Fitting an antibody to a putative glycosyl transferase

How can an antibody cover a surface where oily side chains sit beside charges of both signs? This site on a putative glycosyl transferase from Gammaproteobacteria poses that problem across helices, strands and loops. Burying hydrocarbon pays, but any polar group buried with it needs a partner. Every structure and outcome here is computed, with nothing measured.

Target sequence: MSALLQRQKRAQALPTPFVSVVCPTYNRREFLPYLLYIWQYQDYPADKRELIILDDSPASNADLIAMMSDPSQPNVRYIHSPERLVLGQKRNMLNELATGEYIICFDDDGLLRAE

Starting antibody Fv: VH: QVQLVQSGAEVKKPGASVKVSCKASGYTFSSYDTSWVRQAPGQGLEWMGVIAGSGRTRYAQKLQGRVTMTTDTSTSTAYMELRSLRSDDTAVYYCARDIIVYFDVWGQGTTVTVSS VL: DIQMTQSPSSLSASVGDRVTITCRASEDIRLLLSWYQQKPGKAPKLLIYAARLLETGVPSRFSGSGSGTDFTLTISSLQPEDFATYYCQQAQRPYTFGQGTKLEIK

Structure prediction before any mutation:
């Protein structure tokens, strides 16, 4: 009975997998504060997740991302491509950037795609 | 034009402190992070730490306890203070605008010489 | 700390040569690698970020490739102004630089 309860408690405390949330974006600066707000208040350990933003807008949004990020917890990554990327190129680059056991794709209208 | 202009060269004795300034122009200073990087004579580049416009910091582990980074948003100026100076702190000290994963604009450098 | 090892430490080349400089990370840094050029007495200048994206104003003879642990900077046709020291920099955790590669006129 005691050993079974310890085994069950350890199973309930399953490892928290590392999750990469990837966001391709283009000319959606007004959306980025919303994304970062949702990201900041996720109920998931901060050291077990990362947000990766690939932005091929003509102008960089690094100022907004940097202003809303905490350098003491560097789990937000922002990469600006000054040249427009086709969607397949964006997805390939984001897959190369993600390290998580689970990769969640977030785009303009939808939040969750598990891979 | 985005520009970072640093304070002039300093000569210090071991055990002293040095405070280097980095004045930004051509961009919204409070919206970007500022990193500090140093280079000893004939050596490579060493990252020292970063300060956000919010005032939050992260320091390189080997400098923890000896370095303090601050900002003055009213003058768009970042500061780096290194305490308890040793001869191996002799270096050129750079500030750089930190674009989260890389440094796109650098100051001209400030030479700090620590000698008896 | 993630250690960045550049090869070679120095090389001599002639104007017009194709030059290749490599950078190896001690662990997987994905695409989080930048290349900088530094001339004597000057601050570093960003050339390439995200392993392969060219910074605005950098000549197209510069290119970057690689992912994971092995990265390459290539200068397709060396110009007189390209003689400098080159540094790679990882941004996986938080930042370390390679020891540099000095490119000299032959």
């Amino acid at each position: 009975m005691s050993a079974l309860l310890q085994r069950q408690k350890r199973a309930q405390a399953l490892p928290t997998p590392f999750v990469s949330v990837v966001c391709p974006t283009y000319n959606r600066r007004e959306f980025l504060p919303y994304l970062l707000y949702i990201w900041q208040y996720q109920d998931y350990p901060a050291d077990k997740r990362e947000l990766i933003i690939l932005d091929d807008s003509p102008a960089s949004n690094a100022d907004l991302i940097a202003m809303m990020s905490d350098p003491s917890q560097p789990n937000v990554r922002y990469i600006h491509s000054p040249e427009r990327l086709v969607l397949g190129q964006k997805r390939n680059m984001l897959n190369e950037l993600a390290t998580g056991e689970y990769i969640i794709c977030f785009d303009d209208d939808g939040l969750l795609r598990a891979e | 034009q985005v520009q970072l202009v640093q304070s002039g060269a300093e000569v210090k004795k071991p055990g002293a402190s040095v405070k280097v300034s980095c004045k930004a122009s051509g961009y919204t200073f409070s919206s970007y992070d500022t990193s500090w990087v140093r280079q000893a004579p004939g050596q490579g580049l060493e990252w020292m730490g970063v300060i956000a416009g919010s005032g939050r910091t992260r320091y390189a582990q080997k400098l923890q306890g000896r370095v303090t980074m601050t900002t003055d948003t009213s003058t768009s100026t970042a500061y780096m203070e290194l305490r308890s100076l040793r001869s191996d702190d002799t270096a050129v000290y750079y500030c750089a605008r930190d674009i989260i994963v890389y440094f796109d604009v650098w100051g001209q450098g400030t030479t700090v010489t620590v000698s008896s | 700390d993630i250690q960045m090892t550049q090869s070679p430490s120095s090389l001599s080349a002639s104007v017009g040569d194709r030059v290749t400089i490599t950078c190896r990370a001690s662990e997987d840094i994905r695409l989080l690698l930048s290349w900088y050029q530094q001339k004597p007495g000057k601050a570093p200048k960003l050339l390439i970020y995200a392993a392969r994206l060219l910074e605005t104003g950098v000549p197209s003879r510069f290119s970057g490739s690689g992912s994971g642990t092995d990265f390459t900077l290539t200068i397709s046709s060396l110009q007189p102004e390209d003689f400098a020291t080159y540094y790679c920099q990882q941004a996986q955790r938080p930042y370390t630089f390679g020891q540099g590669t000095k490119l000299e006129i032959k």

H: and L: mark the antibody's heavy and light chains, each numbered sequentially, and unprefixed residues belong to the target. Each design is built from and compared with the reference, the best so far, which at first is the starting antibody.

1. What does H:Val101Thr do in CDR-H3? Predicted affinity is about the same, so the reference stays. Valine only grazes Arg77, Tyr78 and Ile79, and the similarly shaped threonine grazes the latter two. Such loose contact probably makes a hydroxyl as acceptable as a methyl.

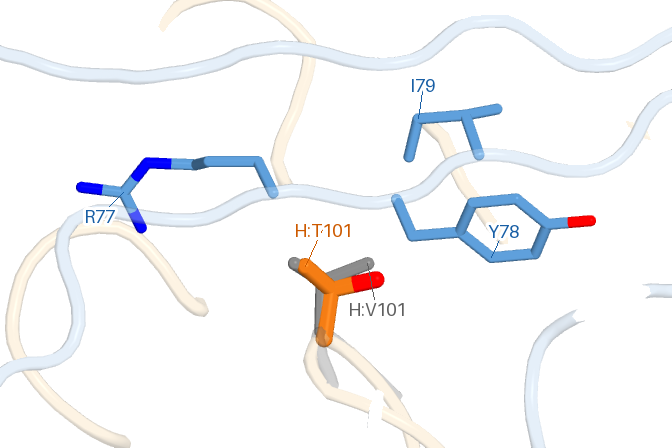
H:Val101Thr beside Arg77, Tyr78 and Ile79, with the old side chain gray, the new one orange and the target blue. Throughout, dashed lines are the polar contacts of just the one model drawn; a bond that most other predictions lack is treated as absent in the text.

2. How does L:Arg30Tyr/Leu32Ile fare in CDR-L1? It is far less likely to bind, by the model, and is dropped. In the reference, L:Arg30 forms a salt bridge with Glu50 and a hydrogen bond to the Leu97 backbone, while L:Leu32 rests against Arg77 and Leu97. The design finds no reliable pose, and either the lost charge or the altered branching could be responsible.

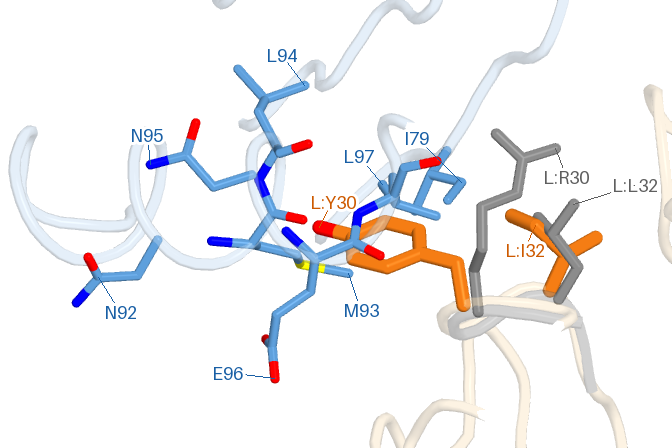
L:Arg30Tyr/Leu32Ile overlaid on the reference pose, near Ile79, Glu96 and Leu97.

3. What follows from H:Arg58Tyr/L:Arg30Asp? Predicted affinity is much lower, and the reference stands. H:Arg58 in CDR-H2 lies against Pro71, Ser72 and Pro74. Aspartate at L:30 would remove a like charge from near Arg77 but put one near Glu50. With no dependable pose and both swaps present, that repulsion is only a suspect.

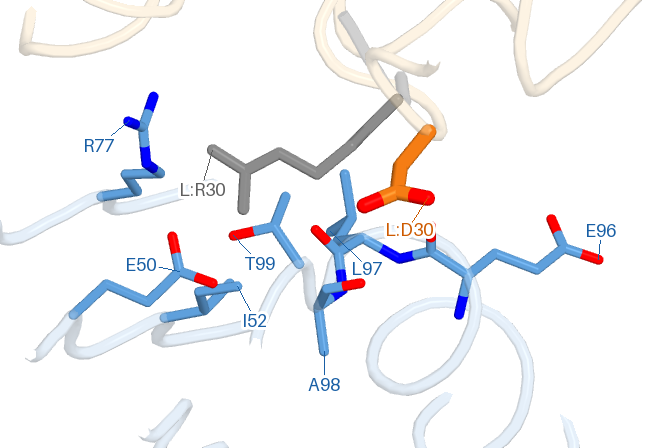
L:Arg30Asp with Glu50, Arg77 and Leu97.

4. What about H:Tyr32Arg/Val101Leu/L:Leu32Asp? These swaps are predicted to diminish binding sharply and are discarded. H:Tyr32 in CDR-H1 normally covers Ala62 and Asp63, while H:Val101 hardly meets the target. Arginine beside Asp63 and aspartate beside Arg77 sound attractive, yet no convincing complex forms. Charges may be poor substitutes for the nonpolar surface they replace.

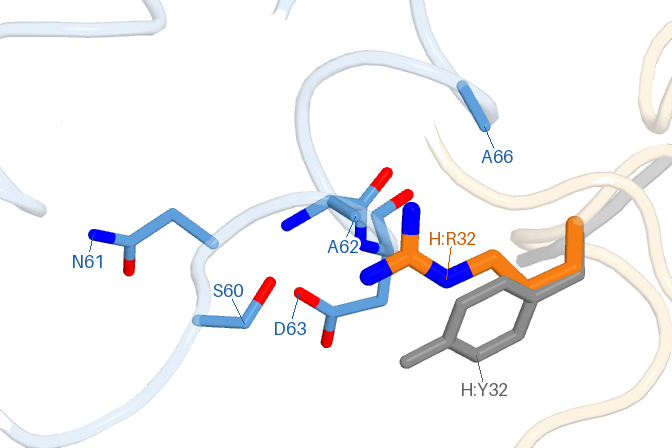
H:Tyr32Arg overlaid on the reference pose, near Ala62, Asp63 and Ala66.

5. What does L:Leu32Gln do alone? The modelled interaction gets much weaker, so leucine stays. The packing against Arg77 and Leu97 gives way to an uncertain pose, and this time a single swap accounts for it. Leu97 and the hydrocarbon stem of Arg77 probably need a nonpolar neighbour, whereas an amide is costly to pull out of water.

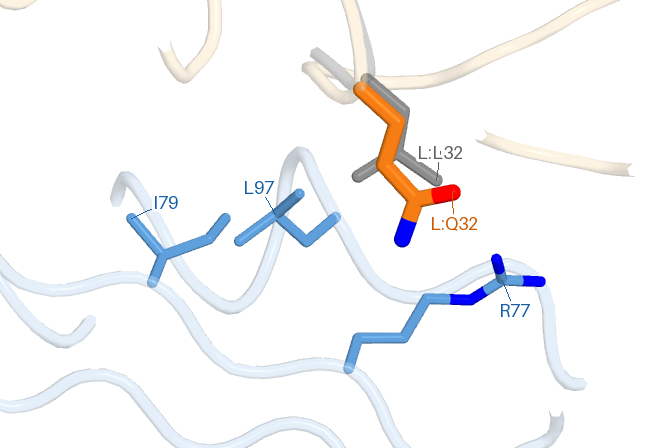
L:Leu32Gln overlaid on the reference pose, near Arg77, Ile79 and Leu97.

6. Where does H:Arg56Gly/L:Ala50Leu lead? It is expected to reduce affinity greatly and is set aside. Glycine cannot reproduce H:Arg56's salt bridge with Asp70 or its packing on Pro71. In CDR-L2, leucine may crowd the spot where L:Ala50 meets Ile79. The model offers no trustworthy pose to distinguish these possibilities.

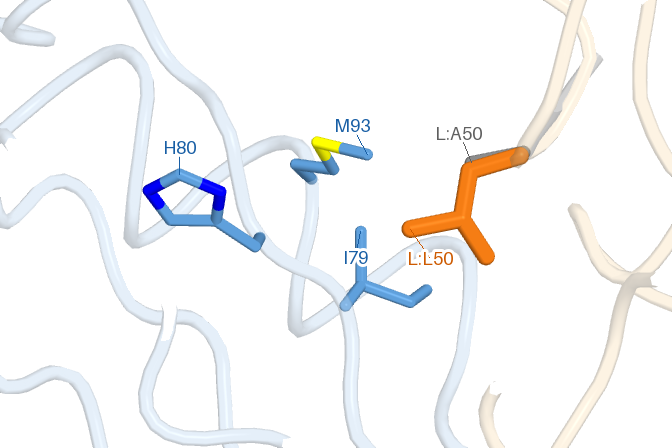
L:Ala50Leu overlaid on the reference pose, near Ile79, His80 and Met93.

7. How does H:Ile100Leu/L:Pro94Ser compare? Predicted affinity is higher, and this design becomes the reference. Leucine at H:100 keeps isoleucine's contacts with Ile65, Ala66 and Tyr78 but leaves Arg77. Position L:94 in CDR-L3 has no lasting target contact as either residue. The contacts do not explain the gain, and neither swap can claim it alone.

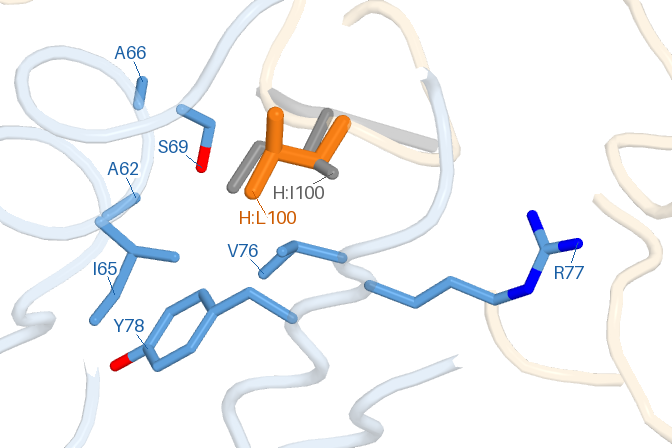
H:Ile100Leu among Ile65, Ala66, Arg77 and Tyr78.

8. What happens with H:Ser30Gly/L:Arg52Asn? The design is much less likely to bind, by the model, and is not kept. H:Ser30 merely brushes Met67, but L:Arg52 forms a salt bridge with Glu96 that short, neutral asparagine cannot make. That loss may explain the unsettled pose, though glycine could also loosen CDR-H1.

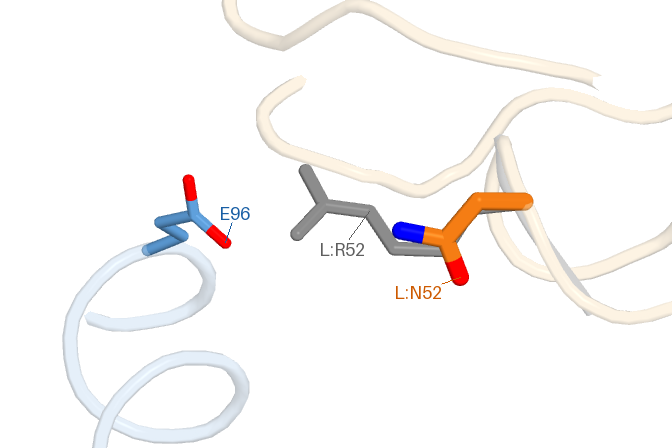
L:Arg52Asn overlaid on the reference pose, near Glu96.

9. And H:Arg56Tyr/L:Arg30Asn? The modelled interaction gets far weaker, leaving the reference in place. These swaps remove the positive partners of Asp70 and Glu50, and no reliable pose emerges. Tyrosine and asparagine can donate hydrogen bonds, but they lack arginine's charge and flexible reach. Which loss matters more is unresolved.

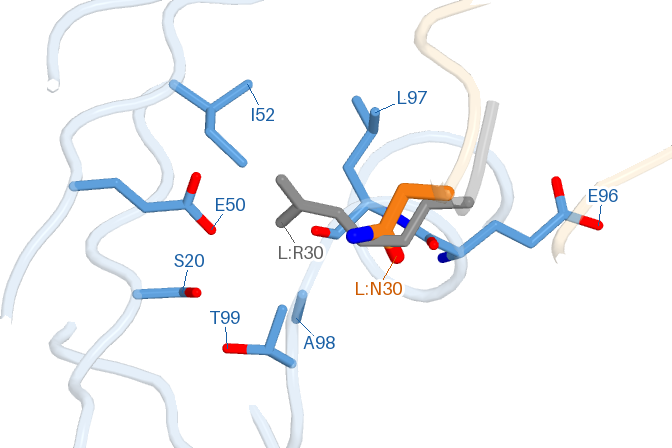
L:Arg30Asn overlaid on the reference pose, near Glu50, Leu97 and Thr99.

10. What comes of H:Ser31Gly/Ile99Phe/L:Leu32Asp? Predicted affinity is far lower, so none of these swaps is kept. In the reference, H:Ser31 touches Asp63 and makes a backbone-to-backbone hydrogen bond with Met67, while H:Ile99 meets Ala62. The new pose is uncertain. Aspartate at L:32 is a plausible cause given the glutamine result, although added flexibility at H:31 or bulk at H:99 may contribute.

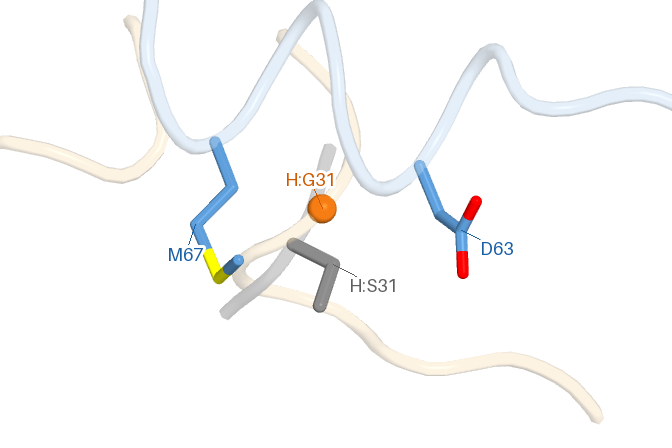
H:Ser31Gly overlaid on the reference pose, near Asp63 and Met67.

11. How does the model treat H:Tyr32Trp/L:Arg30Trp/Ala91Val? It predicts greatly diminished binding, and the reference holds. Bulky rings replace both the tyrosine over Ala62 and Asp63 and the arginine paired with Glu50. Valine adds branching where the L:Ala91 backbone hydrogen-bonds to Arg77. Crowding is possible, but without a credible pose it cannot be located.

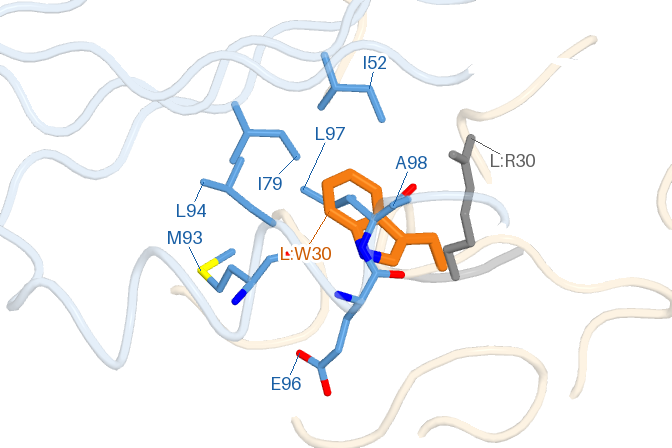
L:Arg30Trp overlaid on the reference pose, near Ile52, Glu96 and Leu97.

12. What does H:Val101Met change? Predicted affinity is essentially unchanged, so valine stays. In the current reference, valine lies against Arg77. Methionine keeps that contact and reaches Ile79, but L:Leu32 loses touch with Leu97. The gain and loss may cancel, and like threonine, methionine suggests a tolerant position.

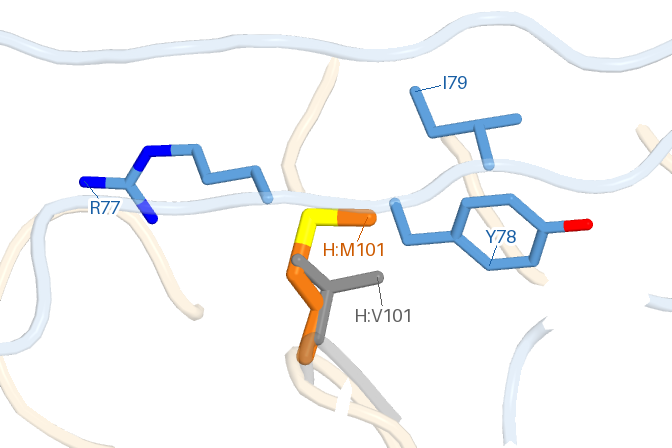
H:Val101Met beside Arg77, Tyr78 and Ile79.

13. What is the effect of H:Asp33Trp in CDR-H1? It is predicted to boost binding and joins the reference. Aspartate scarcely reaches Ala66 and Pro71, whereas tryptophan spreads across Ala66, Ser69, Asp70 and Pro71 and hydrogen-bonds to the Ala66 backbone. Its broad ring probably fills underused space. Elsewhere, H:Leu100 gains Val76. L:Arg30 moves away from Glu50 and Arg77, trading its salt bridge and Leu97 hydrogen bond for bonds to the Asn95 and Glu96 backbone.

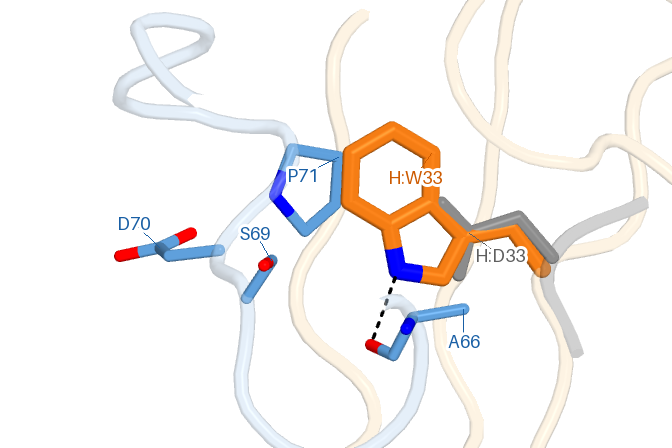
H:Asp33Trp with Ala66, Ser69, Asp70 and Pro71.

14. How does H:Ser30Ile/L:Tyr49Phe/Leu53Ala turn out? It is expected to reduce affinity and is dropped. Isoleucine at H:30 brushes Met67, just as serine does. Phenylalanine at framework position L:49 touches His80 but lacks the hydroxyl to bond to its backbone, and alanine at L:53 loses leucine's contact with Met93. L:Arg30 gives up its bonds to the Asn95, Glu96 and Ala98 backbone and returns to its earlier arrangement with Glu50. That restored salt bridge apparently cannot offset the losses.

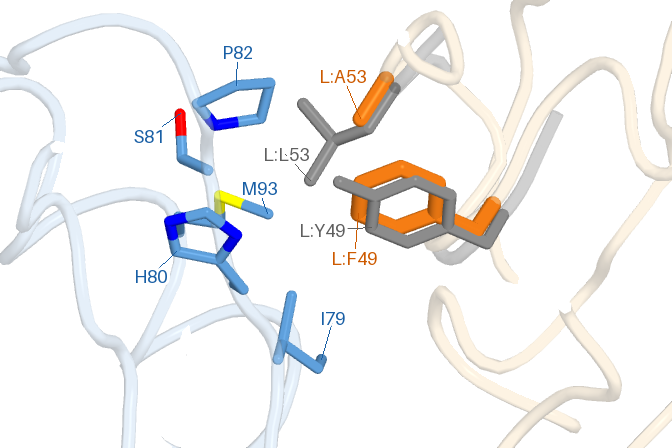
L:Tyr49Phe/Leu53Ala near His80, Ser81 and Met93.

15. What does H:Trp33Asn do? The modelled interaction gets weaker, so tryptophan stays. Asparagine only skims Ala66 and Pro71, and the hydrogen bond to Ala66 disappears. So do H:Leu100's contact with Val76 and L:Arg30's bonds to Asn95 and Glu96. Since neutral asparagine makes the same scant contacts as aspartate, tryptophan's advantage probably comes from its ring rather than simply from removing a charge.

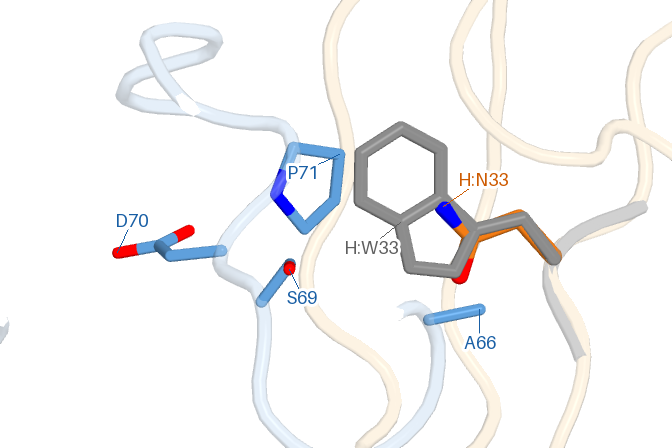
H:Trp33Asn with Ala66, Ser69, Asp70 and Pro71.

16. What results from H:Ala52Gly/Ser54Asp/L:Leu32Tyr? The design is more likely to bind, by the model, and becomes the reference. Tyrosine at L:32 keeps the packing on Arg77 and Leu97 and adds a hydrogen bond to the Leu97 backbone. Unlike glutamine, it offers a broad nonpolar face along with its polar tip. In CDR-H2, glycine loosens the contact with Pro71, and H:54 stays clear of the target, while nearby H:Leu100 loses Ile65. Tyrosine is the likeliest source of the gain, but it is not tested alone.

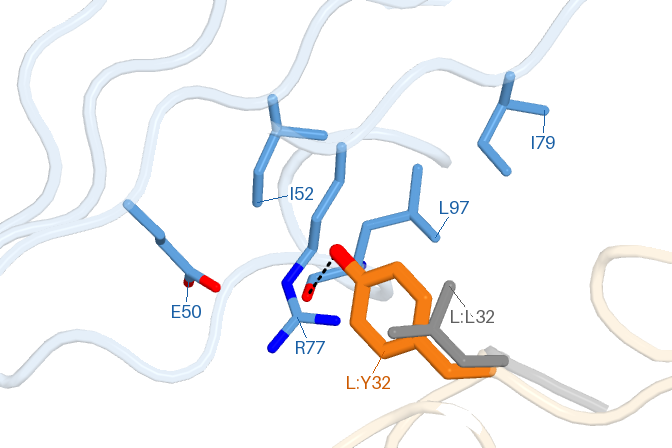
L:Leu32Tyr with Arg77, Ile79 and Leu97.

17. How does L:Arg30Lys/Tyr49Leu/Ala50Tyr fare? Predicted affinity is much lower, and the reference stands. Lysine keeps the charge and the Thr99 contact but loses arginine's packing on Glu96 and Leu97 and its bonds to the Asn95, Glu96 and Ala98 backbone. Leucine at L:49 lets go of His80. Tyrosine at L:50 still meets Ile79 and adds a bond to the Tyr78 backbone, but H:Ile99 loses Ala62 and L:Leu31 loses Met93. Arginine's forked head may matter beyond its charge, though the swaps share the outcome.

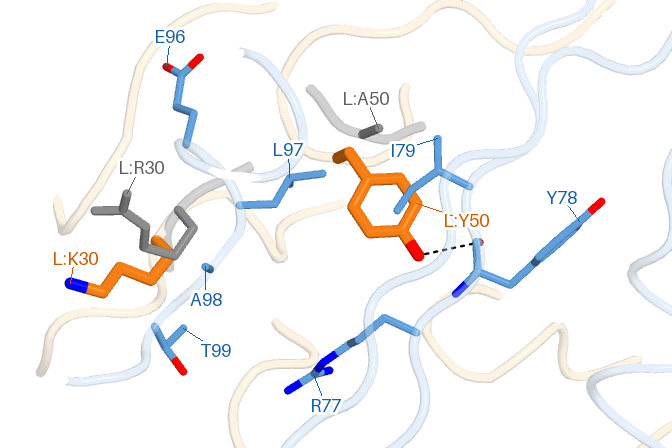
L:Arg30Lys/Ala50Tyr near Tyr78, Ile79, Leu97 and Thr99.

The best design overall is design 16, which carries H:Asp33Trp/Ala52Gly/Ser54Asp/Ile100Leu/L:Leu32Tyr/Pro94Ser. Its predicted affinity is far higher than that of the starting antibody, and the model is confident of its interface.

Final antibody Fv: VH: QVQLVQSGAEVKKPGASVKVSCKASGYTFSSYWTSWVRQAPGQGLEWMGVIGGDGRTRYAQKLQGRVTMTTDTSTSTAYMELRSLRSDDTAVYYCARDILVYFDVWGQGTTVTVSS VL: DIQMTQSPSSLSASVGDRVTITCRASEDIRLYLSWYQQKPGKAPKLLIYAARLLETGVPSRFSGSGSGTDFTLTISSLQPEDFATYYCQQAQRSYTFGQGTKLEIK

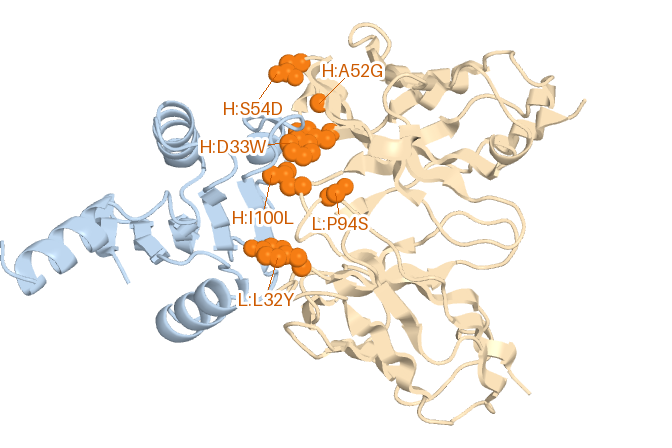
The whole final complex, with the target pale blue, the antibody pale orange and side chains that differ from the start as orange spheres.

So what does this target want? The predictions favor large side chains that combine packing with a hydrogen bond to the target's backbone. The clearest case is tryptophan at H:33, over Ala66 and the loop from Ser69 to Pro71. At L:32 they favor a nonpolar body against Arg77 and Leu97, with tyrosine in the best design. Leucine suits H:100 beside Ala66 and Val76, while H:101 accepts valine, threonine or methionine.

On evidence from combined swaps, the predictions also favor keeping arginine at L:30 for the backbone around Glu96, at L:52 for the Glu96 side chain and at H:56 for Asp70. The same caution applies to keeping H:Tyr32 over Ala62 and Asp63, L:Tyr49 at His80, a small L:Ala50 against Ile79 and L:Leu53 on Met93. They disfavor short polar side chains at H:33, glutamine and probably aspartate at L:32, and giving up packing or backbone hydrogen bonds in the hope of a salt bridge.